Reviewing a nanobody against the acidic face of the bacterial protein XisI

The most distinctive residue of this site is an arginine: the only basic side chain in a patch otherwise rich in glutamate and aspartate, with a few greasy residues between them. The target is XisI, and the sequence used here may be only one domain of it. The binder is a nanobody, and both chains are numbered sequentially from their first residue, not by an antibody scheme.

Target, XisI: MDSNSIKQYQACIKQLLSEYETLNTDWSTIETIFDDIQMRYLVLRIGWNNQQRIHLCLIHIDIKDDMVVIQANNTEDMLDDELVALGIPHEKIFPGILPPNIQEHLKHGKLG
Binder, starting design: EVQLVESGGGLVQAGGSLRLSCAASGSTSNFFKVGWYRQAPGKQRVVVASISSLGNIIYSNSVKGRFTISRDNAKNTVYLQMNSLKPEDTAVYYCWLRLDVGLSYWGQGTQVTVSS

Co-folded model of the target and the binder:
């Protein structure tokens, strides 16, 4: 993956994830973590509901091994479809949440 | 709490156009995303288009350039203008609104049938 593609993918991911910053509530905030050096992008919901600690990873996306890897999606959104619509090729998106043996089977762009 | 009512579906010839409307009632002033999904017979419900509270718009690749999503905040209404319709666009179209993660509402759906 060349540096122009990496910069494009980083911009697409940050554009998508920044929308979640509007989801603050009286009891929680959204914290985005955008690390362009380590290529890690997270959306966290953090707060308190009465005495209950709220600390949730809503979305975790990495860029690694020339792929955009969805490591967590605890939303109702179809993140892969949204990333494709923003310009990331479907074959570059990989479901990192799957078990390692399934990931090995899929690494040639055969996403199910 | 929130109710969504679609309208504007129907039968149209290939190459034609339709405009779908989705009127929302209830507490929708702080929506996160709103949009359209469709479900063809025997297939999964898939995204067609969405618009976020920040105004960012997403289209599926199959409709990009042919469909336009818009909203009128004063009327709590979202629209889908569908141009250059193809038989593969035949589906039930569902309006969808999300207030937050895990807090989503769906319309009952409106049938769009495109004949060749």
């Amino acid at each position: 993956m060349d540096s122009n593609s990496i910069k494009q993918y980083q911009a697409c991911i940050k554009q998508l994830l920044s929308e979640y910053e509007t989801l603050n509530t009286d009891w929680s905030t959204i914290e985005t973590i955008f690390d362009d050096i380590q290529m890690r992008y997270l959306v966290l919901r953090i707060g308190w509901n009465n005495q209950q600690r709220i600390h949730l990873c809503l979305i975790h996306i990495d860029i690694k091994d020339d792929m955009v890897v969805i490591q967590a999606n605890n939303t109702e959104d179809m993140l892969d479809d949204e990333l494709v619509a923003l310009g990331i090729p479907h074959e570059k998106i990989f479901p990192g949440i799957l078990p390692p043996n399934i990931q090995e089977h899929l690494k040639h762009g055969k996403l199910g | 709490e929130v109710q969504l009512v679609e309208s504007g579906g129907g039968l149209v010839q290939a190459g034609g156009s339709l405009r779908l409307s989705c009127a929302a009632s209830g507490s929708t002033s702080n929506f996160f995303k709103v949009g359209w999904y469709r479900q063809a017979p025997g297939k999964q419900r898939v995204v067609v288009a969405s618009i976020s509270s920040l105004g960012n718009i997403i289209y599926s690749n199959s409709v990009k350039g042919r469909f336009t999503i818009s909203r009128d905040n004063a009327k709590n209404t979202v629209y889908l203008q569908m141009n250059s319709l193809k038989p593969e666009d035949t589906a039930v179209y569902y309006c969808w609104l999300r207030l937050d993660v895990g807090l989503s509402y769906w319309g009952q759906g409106t049938q769009v049938t495109v004949s060749s």

That arginine is the target's Arg45. Around it lie the target's Glu19, Glu21, Glu76, Asp77 and Glu82, with Leu16, Leu23, Leu58 and Leu86 supplying the nonpolar surface. The starting binder meets Arg45 with Asp100 in CDR3. Its Lys33 in CDR1 and Arg98 in CDR3 face the target's acids, while Phe32, Leu54, Ile58 and Val101 pack against the surface. Structures and binding changes alike are a structure prediction model's judgement of each variant; nothing here has been measured.

The first step is a substitution in CDR3, Asp100 to Gln, and within the binder this change is predicted to decrease affinity for the target. Asp100 forms a salt bridge with the target's Arg45. Gln100 keeps a hydrogen bond to Arg45 and packs on Leu23, and the neighboring Val101 gains contacts with Tyr20 and Leu58. The likely reason for the loss is charge: glutamine is neutral and cannot pair with arginine as aspartate does. Asp100 stays.

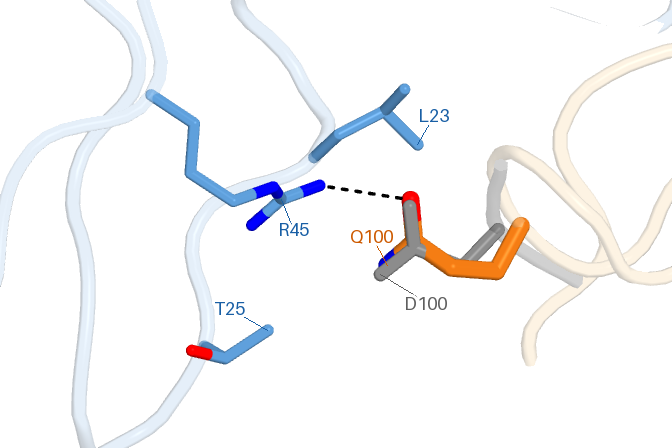
Close-up of Asp100 to Gln near the target's Leu23, Thr25 and Arg45, with the old side chain in gray, the new one in orange and target residues in blue. Throughout, dashed lines are the polar contacts of just the one model drawn; the text goes by what most predictions agree on, which may be fewer bonds.

The next step is Arg98 to Lys, also in CDR3, and this variant is predicted to bind the target more tightly than the running best. Arg98 forms salt bridges with the target's Glu76 and Asp77, and it packs on Glu76 and hydrogen-bonds to its backbone. Lys98 keeps both salt bridges, moves its backbone-directed hydrogen bond to Thr75 and packs on Asp77, while the binder's Ser104 loses its hydrogen bond to Glu76. Keeping the positive charge plausibly preserves the pairing, but the contacts do not explain why lysine should be the better of the two. Lys98 is carried forward.

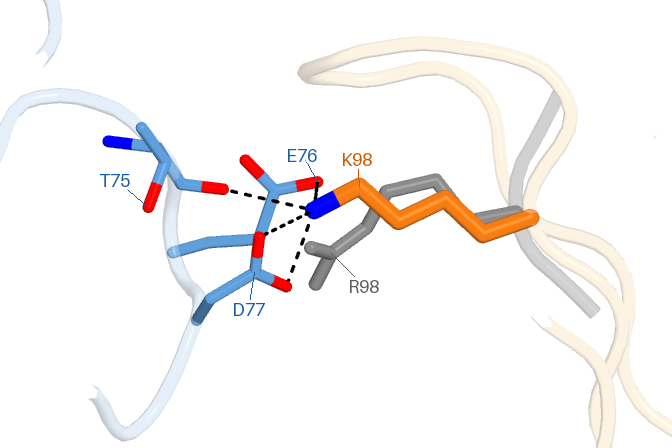
Close-up of Arg98 to Lys beside the target's Thr75, Glu76 and Asp77.

Two substitutions come together in the following step, Ser52 to Tyr in CDR2 and Asp100 to Glu in CDR3. Incorporating both is expected to reduce affinity. Ser52 hydrogen-bonds to the target's Glu19 and packs on it; Tyr52 still packs there but sends its hydrogen bond to Glu82. Glu100 retains the salt bridge with Arg45, as its matching charge allows. The contacts do not settle which substitution does the harm, so neither can be blamed alone. Both are dropped.

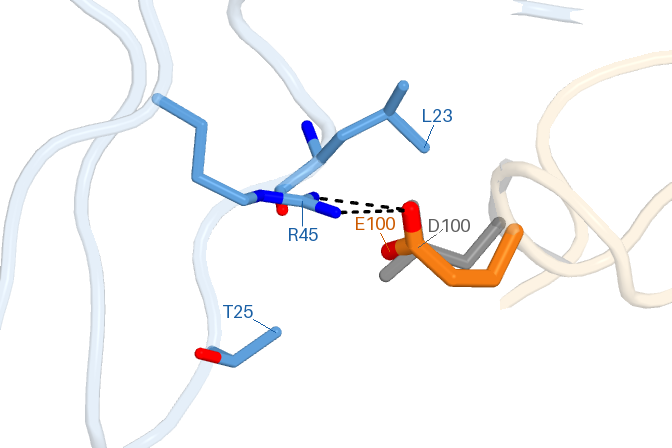
Close-up of Asp100 to Glu near the target's Leu23, Thr25 and Arg45.

At the end of CDR2, the step is Tyr59 to Met. Judged against the running best, it confers no predicted change in binding. Tyr59 only grazes the target's Ala85, and Met59 makes no steady contact at all. With so little interface at this position, there is probably little to lose. The running best keeps Tyr59.

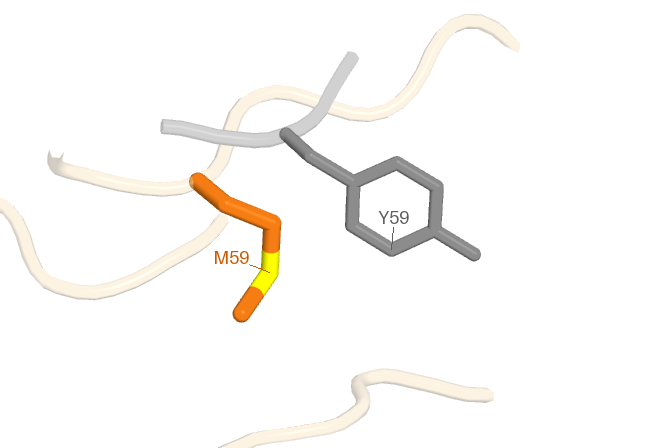
Close-up of Tyr59 to Met, where no target residue is close enough to be drawn.

Another paired step changes CDR3 at Lys98 to Tyr and Val101 to Leu. Binding-wise, this variant is computed to be severely impaired. Lys98 had its salt bridges with the target's Glu76 and Asp77, and Val101 packed on Thr75; neither replacement settles into a position the model trusts. Tyrosine has no positive charge to offer the two acids, which may contribute, but the pair does not show how the damage divides. The running best is unchanged.

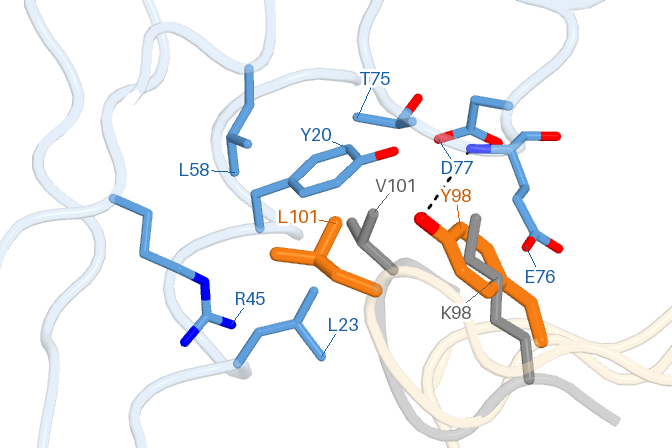
Close-up of Lys98 to Tyr and Val101 to Leu around the target's Tyr20, Leu23, Arg45, Leu58, Thr75, Glu76 and Asp77.

Val101 to Leu is then tried alone. The modeled complex suggests that this substitution, versus the running best, loosens binding by a wide margin. On paper Leu101 touches more of the target than Val101 does, packing on Leu23 and Leu58 as well as Thr75. Yet Lys98 loses its hydrogen bond to the Thr75 backbone. The larger side chain may simply fit this spot badly. Because leucine here is enough for a large predicted loss, the previous result says little about Tyr98 itself. Val101 remains.

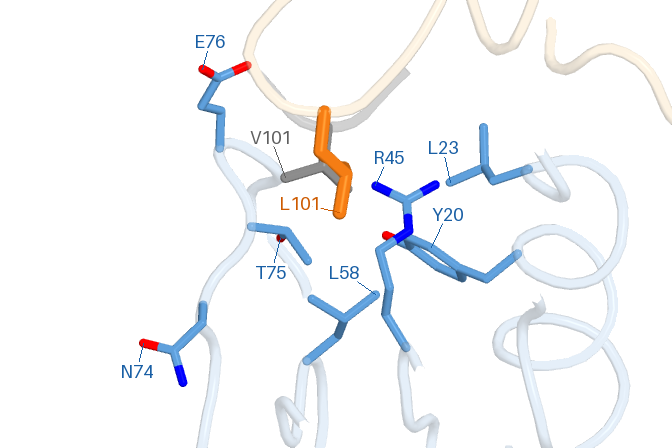
Close-up of Val101 to Leu near the target's Tyr20, Leu23, Arg45, Leu58, Asn74, Thr75 and Glu76.

Returning to CDR2, the step is Tyr59 to Phe, and within the binder this change is not predicted to alter affinity for the target. It removes only the hydroxyl group, and the faint touch on the target's Ala85 disappears with it. The ring and its hydroxyl seem to matter little so far from firm contact. Tyr59 is kept.

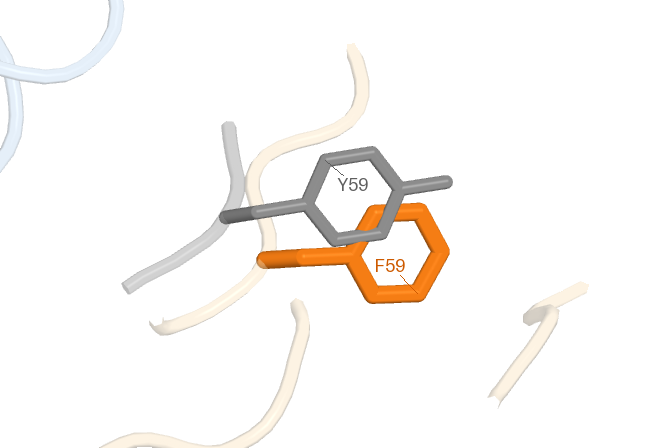
Close-up of Tyr59 to Phe, with no target residue near enough to be drawn.

In CDR3, Leu103 to Arg gives a variant predicted to bind the target far less tightly than the running best. Leu103 makes no steady contact with the target, and Arg103 reaches Glu76 only marginally. Nearby, Val101 gains packing on Tyr20 and a backbone-to-backbone hydrogen bond with Glu76, but Lys98 again loses its bond to the Thr75 backbone. A long, charged side chain in place of a greasy one may unsettle the loop, and its charge finds no firm partner in return. Leu103 stays.

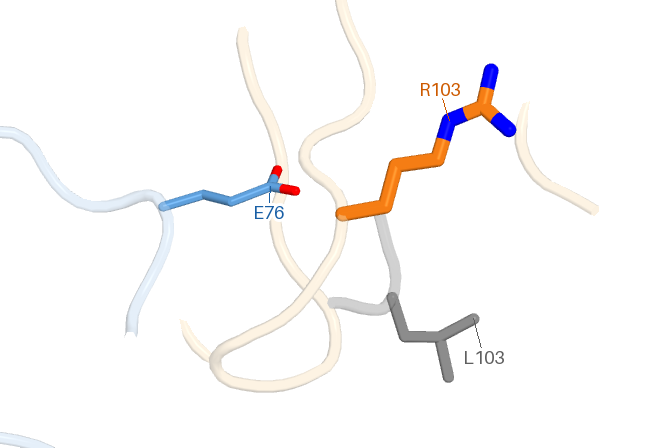
Close-up of Leu103 to Arg beside the target's Glu76.

The next step is Ser52 to Lys in CDR2, and incorporating it is predicted to reduce affinity. Ser52 has its hydrogen bond to the target's Glu19. Lys52 packs on Glu19 and forms a salt bridge with Glu82, and the binder's Ser53 picks up new hydrogen bonds to Glu19. The contact list therefore looks richer, not poorer, and does not explain the loss; side-chain size is one possible cause. Ser52 is retained.

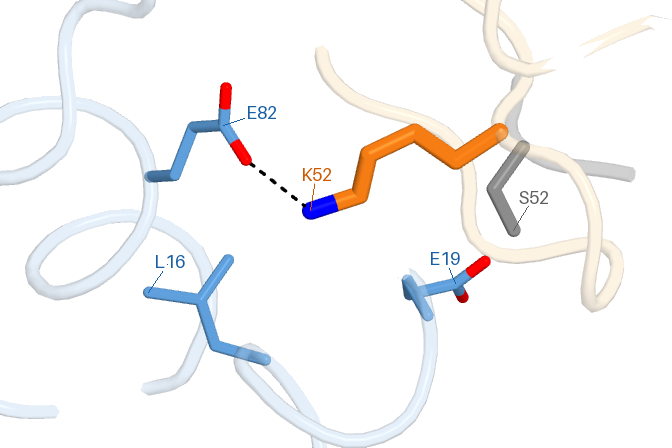
Close-up of Ser52 to Lys near the target's Leu16, Glu19 and Glu82.

Tyr59 to Glu puts a negative charge at the edge of CDR2. Judged against the running best, it confers no predicted change in binding. The slight touch on the target's Ala85 goes, and Glu59 makes no steady contact. Even a charge appears to be tolerated here, presumably because the side chain is not engaged with the target. The running best stands.

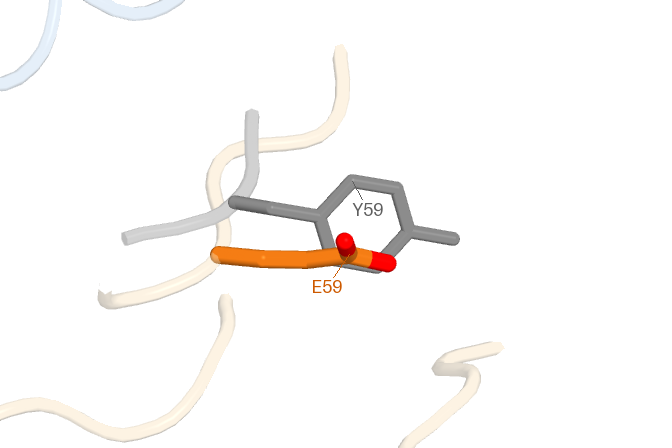
Close-up of Tyr59 to Glu, with no target residue close enough to be drawn.

Back at the middle of CDR3, the step is Val101 to Ala. Binding-wise, the variant is predicted to be badly impaired. Val101 packs on the target's Thr75, whereas the model finds no reliable placement for Ala101. Alanine is smaller and offers less nonpolar surface, a likely source of the loss. Val101 is kept.

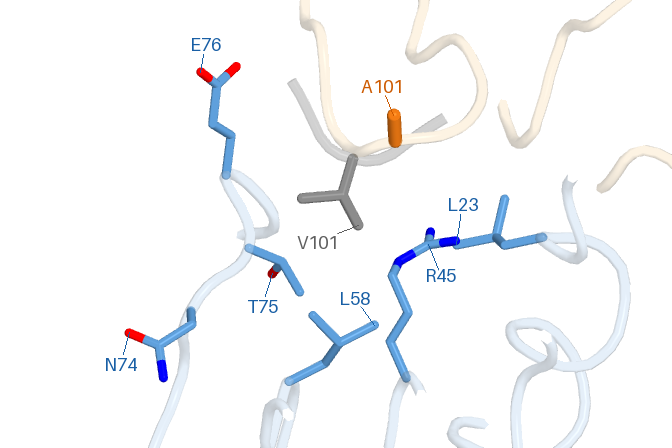
Close-up of Val101 to Ala among the target's Leu23, Arg45, Leu58, Asn74, Thr75 and Glu76.

In CDR1, the step is Phe32 to Leu, and the modeled complex suggests that it loosens binding to the target versus the running best. Both side chains pack on the same three target residues, Glu19, Tyr20 and Leu23, so the contact list alone shows no difference. Leucine lacks the broad aromatic ring, which may be what this surface misses. Phe32 remains.

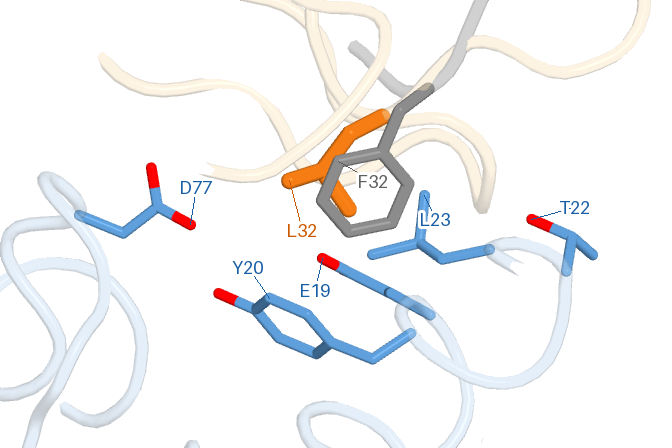
Close-up of Phe32 to Leu near the target's Glu19, Tyr20, Thr22, Leu23 and Asp77.

Gly102 to Ala adds a single methyl group in CDR3, and within the binder this change is predicted to decrease affinity for the target. The backbone of Gly102 hydrogen-bonds to Glu76; Ala102 packs on Glu76 instead. Val101 gains packing on Tyr20 and a backbone-to-backbone bond with Glu76, and Ser104 gains a hydrogen bond to the same glutamate, but Lys98 loses its bond to the Thr75 backbone. Even a small side chain may be too much bulk here. Gly102 stays.

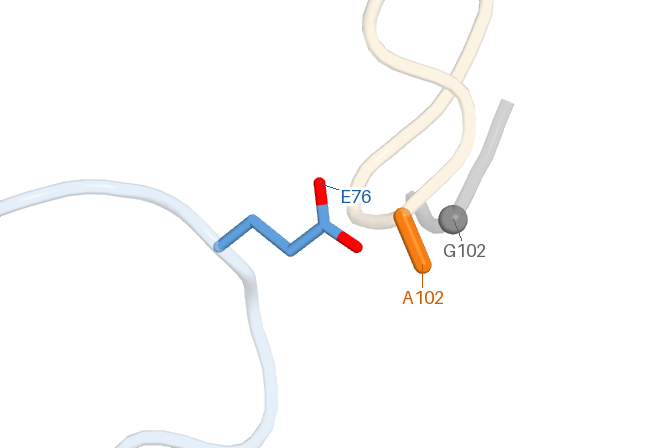
Close-up of Gly102 to Ala beside the target's Glu76.

In CDR2, Asn56 to Met gives a variant predicted to bind the target more tightly than the running best. Asn56 hydrogen-bonds to Glu19 and packs on it. Met56 gives up that hydrogen bond, keeps the packing and extends to Leu16 and Leu86. A nonpolar side chain plausibly suits these two leucines better than a polar amide. Met56 joins the running best.

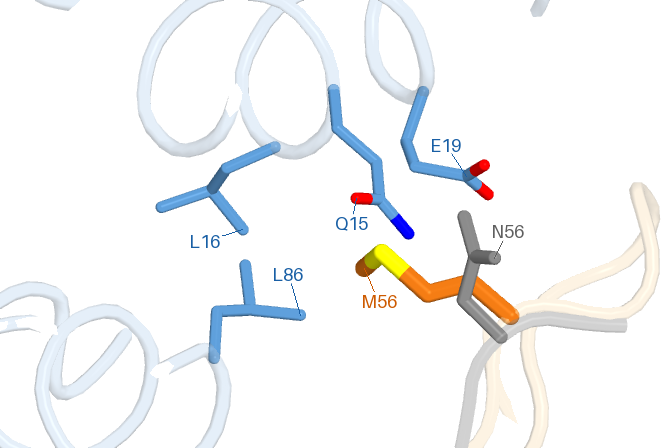
Close-up of Asn56 to Met near the target's Gln15, Leu16, Glu19 and Leu86.

The same position is then changed from Met56 to Tyr, and incorporating this is expected to reduce affinity. Tyr56 still packs on Glu19 and Leu86, but it touches Gln15 where Met56 touched Leu16. Tyrosine is bulkier and more polar, which may make it a poorer match for the leucines. The comparison is with methionine, not with the original asparagine. Met56 is kept.

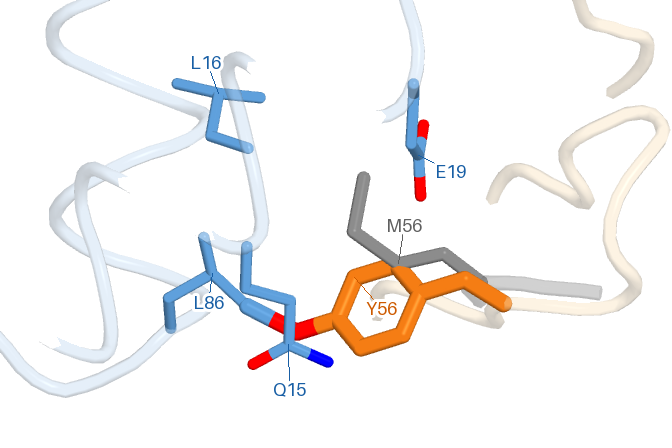
Close-up of Met56 to Tyr near the target's Gln15, Leu16, Glu19 and Leu86.

One more pair joins Leu54 to Lys in CDR2 with Leu99 to Lys in CDR3. Judged against the running best, the two together confer improved predicted binding. Leu54 packs on the target's Glu19 and Thr22; Lys54 keeps both contacts and adds a hydrogen bond to the backbone of Ser18. Position 99 merely brushes Leu23 before and after. Added positive charge plausibly suits so acidic a target, but the pair does not divide the credit. Both lysines are carried forward.

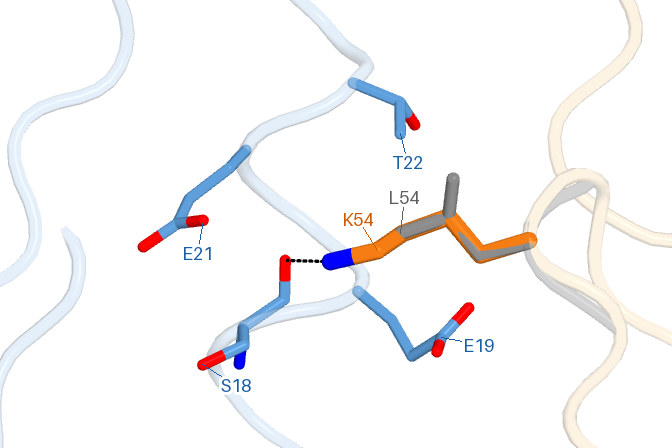
Close-up of Leu54 to Lys near the target's Ser18, Glu19, Glu21 and Thr22.

The overall best is therefore the starting binder with Leu54 to Lys, Asn56 to Met, Arg98 to Lys and Leu99 to Lys, and it is predicted to bind far better than the start.

Binder, final design: EVQLVESGGGLVQAGGSLRLSCAASGSTSNFFKVGWYRQAPGKQRVVVASISSKGMIIYSNSVKGRFTISRDNAKNTVYLQMNSLKPEDTAVYYCWLKKDVGLSYWGQGTQVTVSS

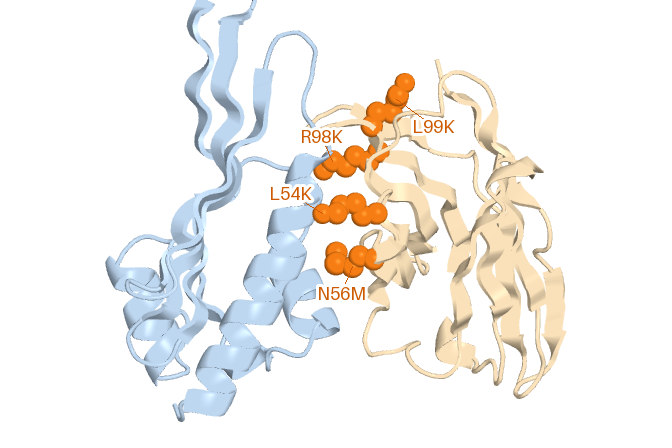
The whole final complex, with the target in pale blue, the binder in pale orange and the side chains that differ from the start as orange spheres.

What the predictions favor for this target is a binder that answers its acids with lysine and its few greasy patches with well-sized nonpolar groups. In CDR3, they favor Lys98 over arginine facing Glu76 and Asp77, and Asp100 over glutamine opposite Arg45; glutamate at 100 was never tested alone. Val101 is the most sensitive position examined, since both a larger and a smaller side chain cost a great deal. Gly102 is best left bare, and Leu103 should not become arginine. In CDR1, an aromatic at 32 is preferred to leucine, while Lys33, paired with Asp77 and Glu82, was never varied. In CDR2, position 52 favors small serine over tyrosine or lysine, though the tyrosine evidence comes from a pair. Position 56 favors methionine against Leu16 and Leu86. Lysine at 54 and 99 is supported only as a pair. Position 59 is open to other purposes, having tolerated three very different replacements. Above all, extra contacts are no guarantee: several variants gained them and were still predicted to bind worse.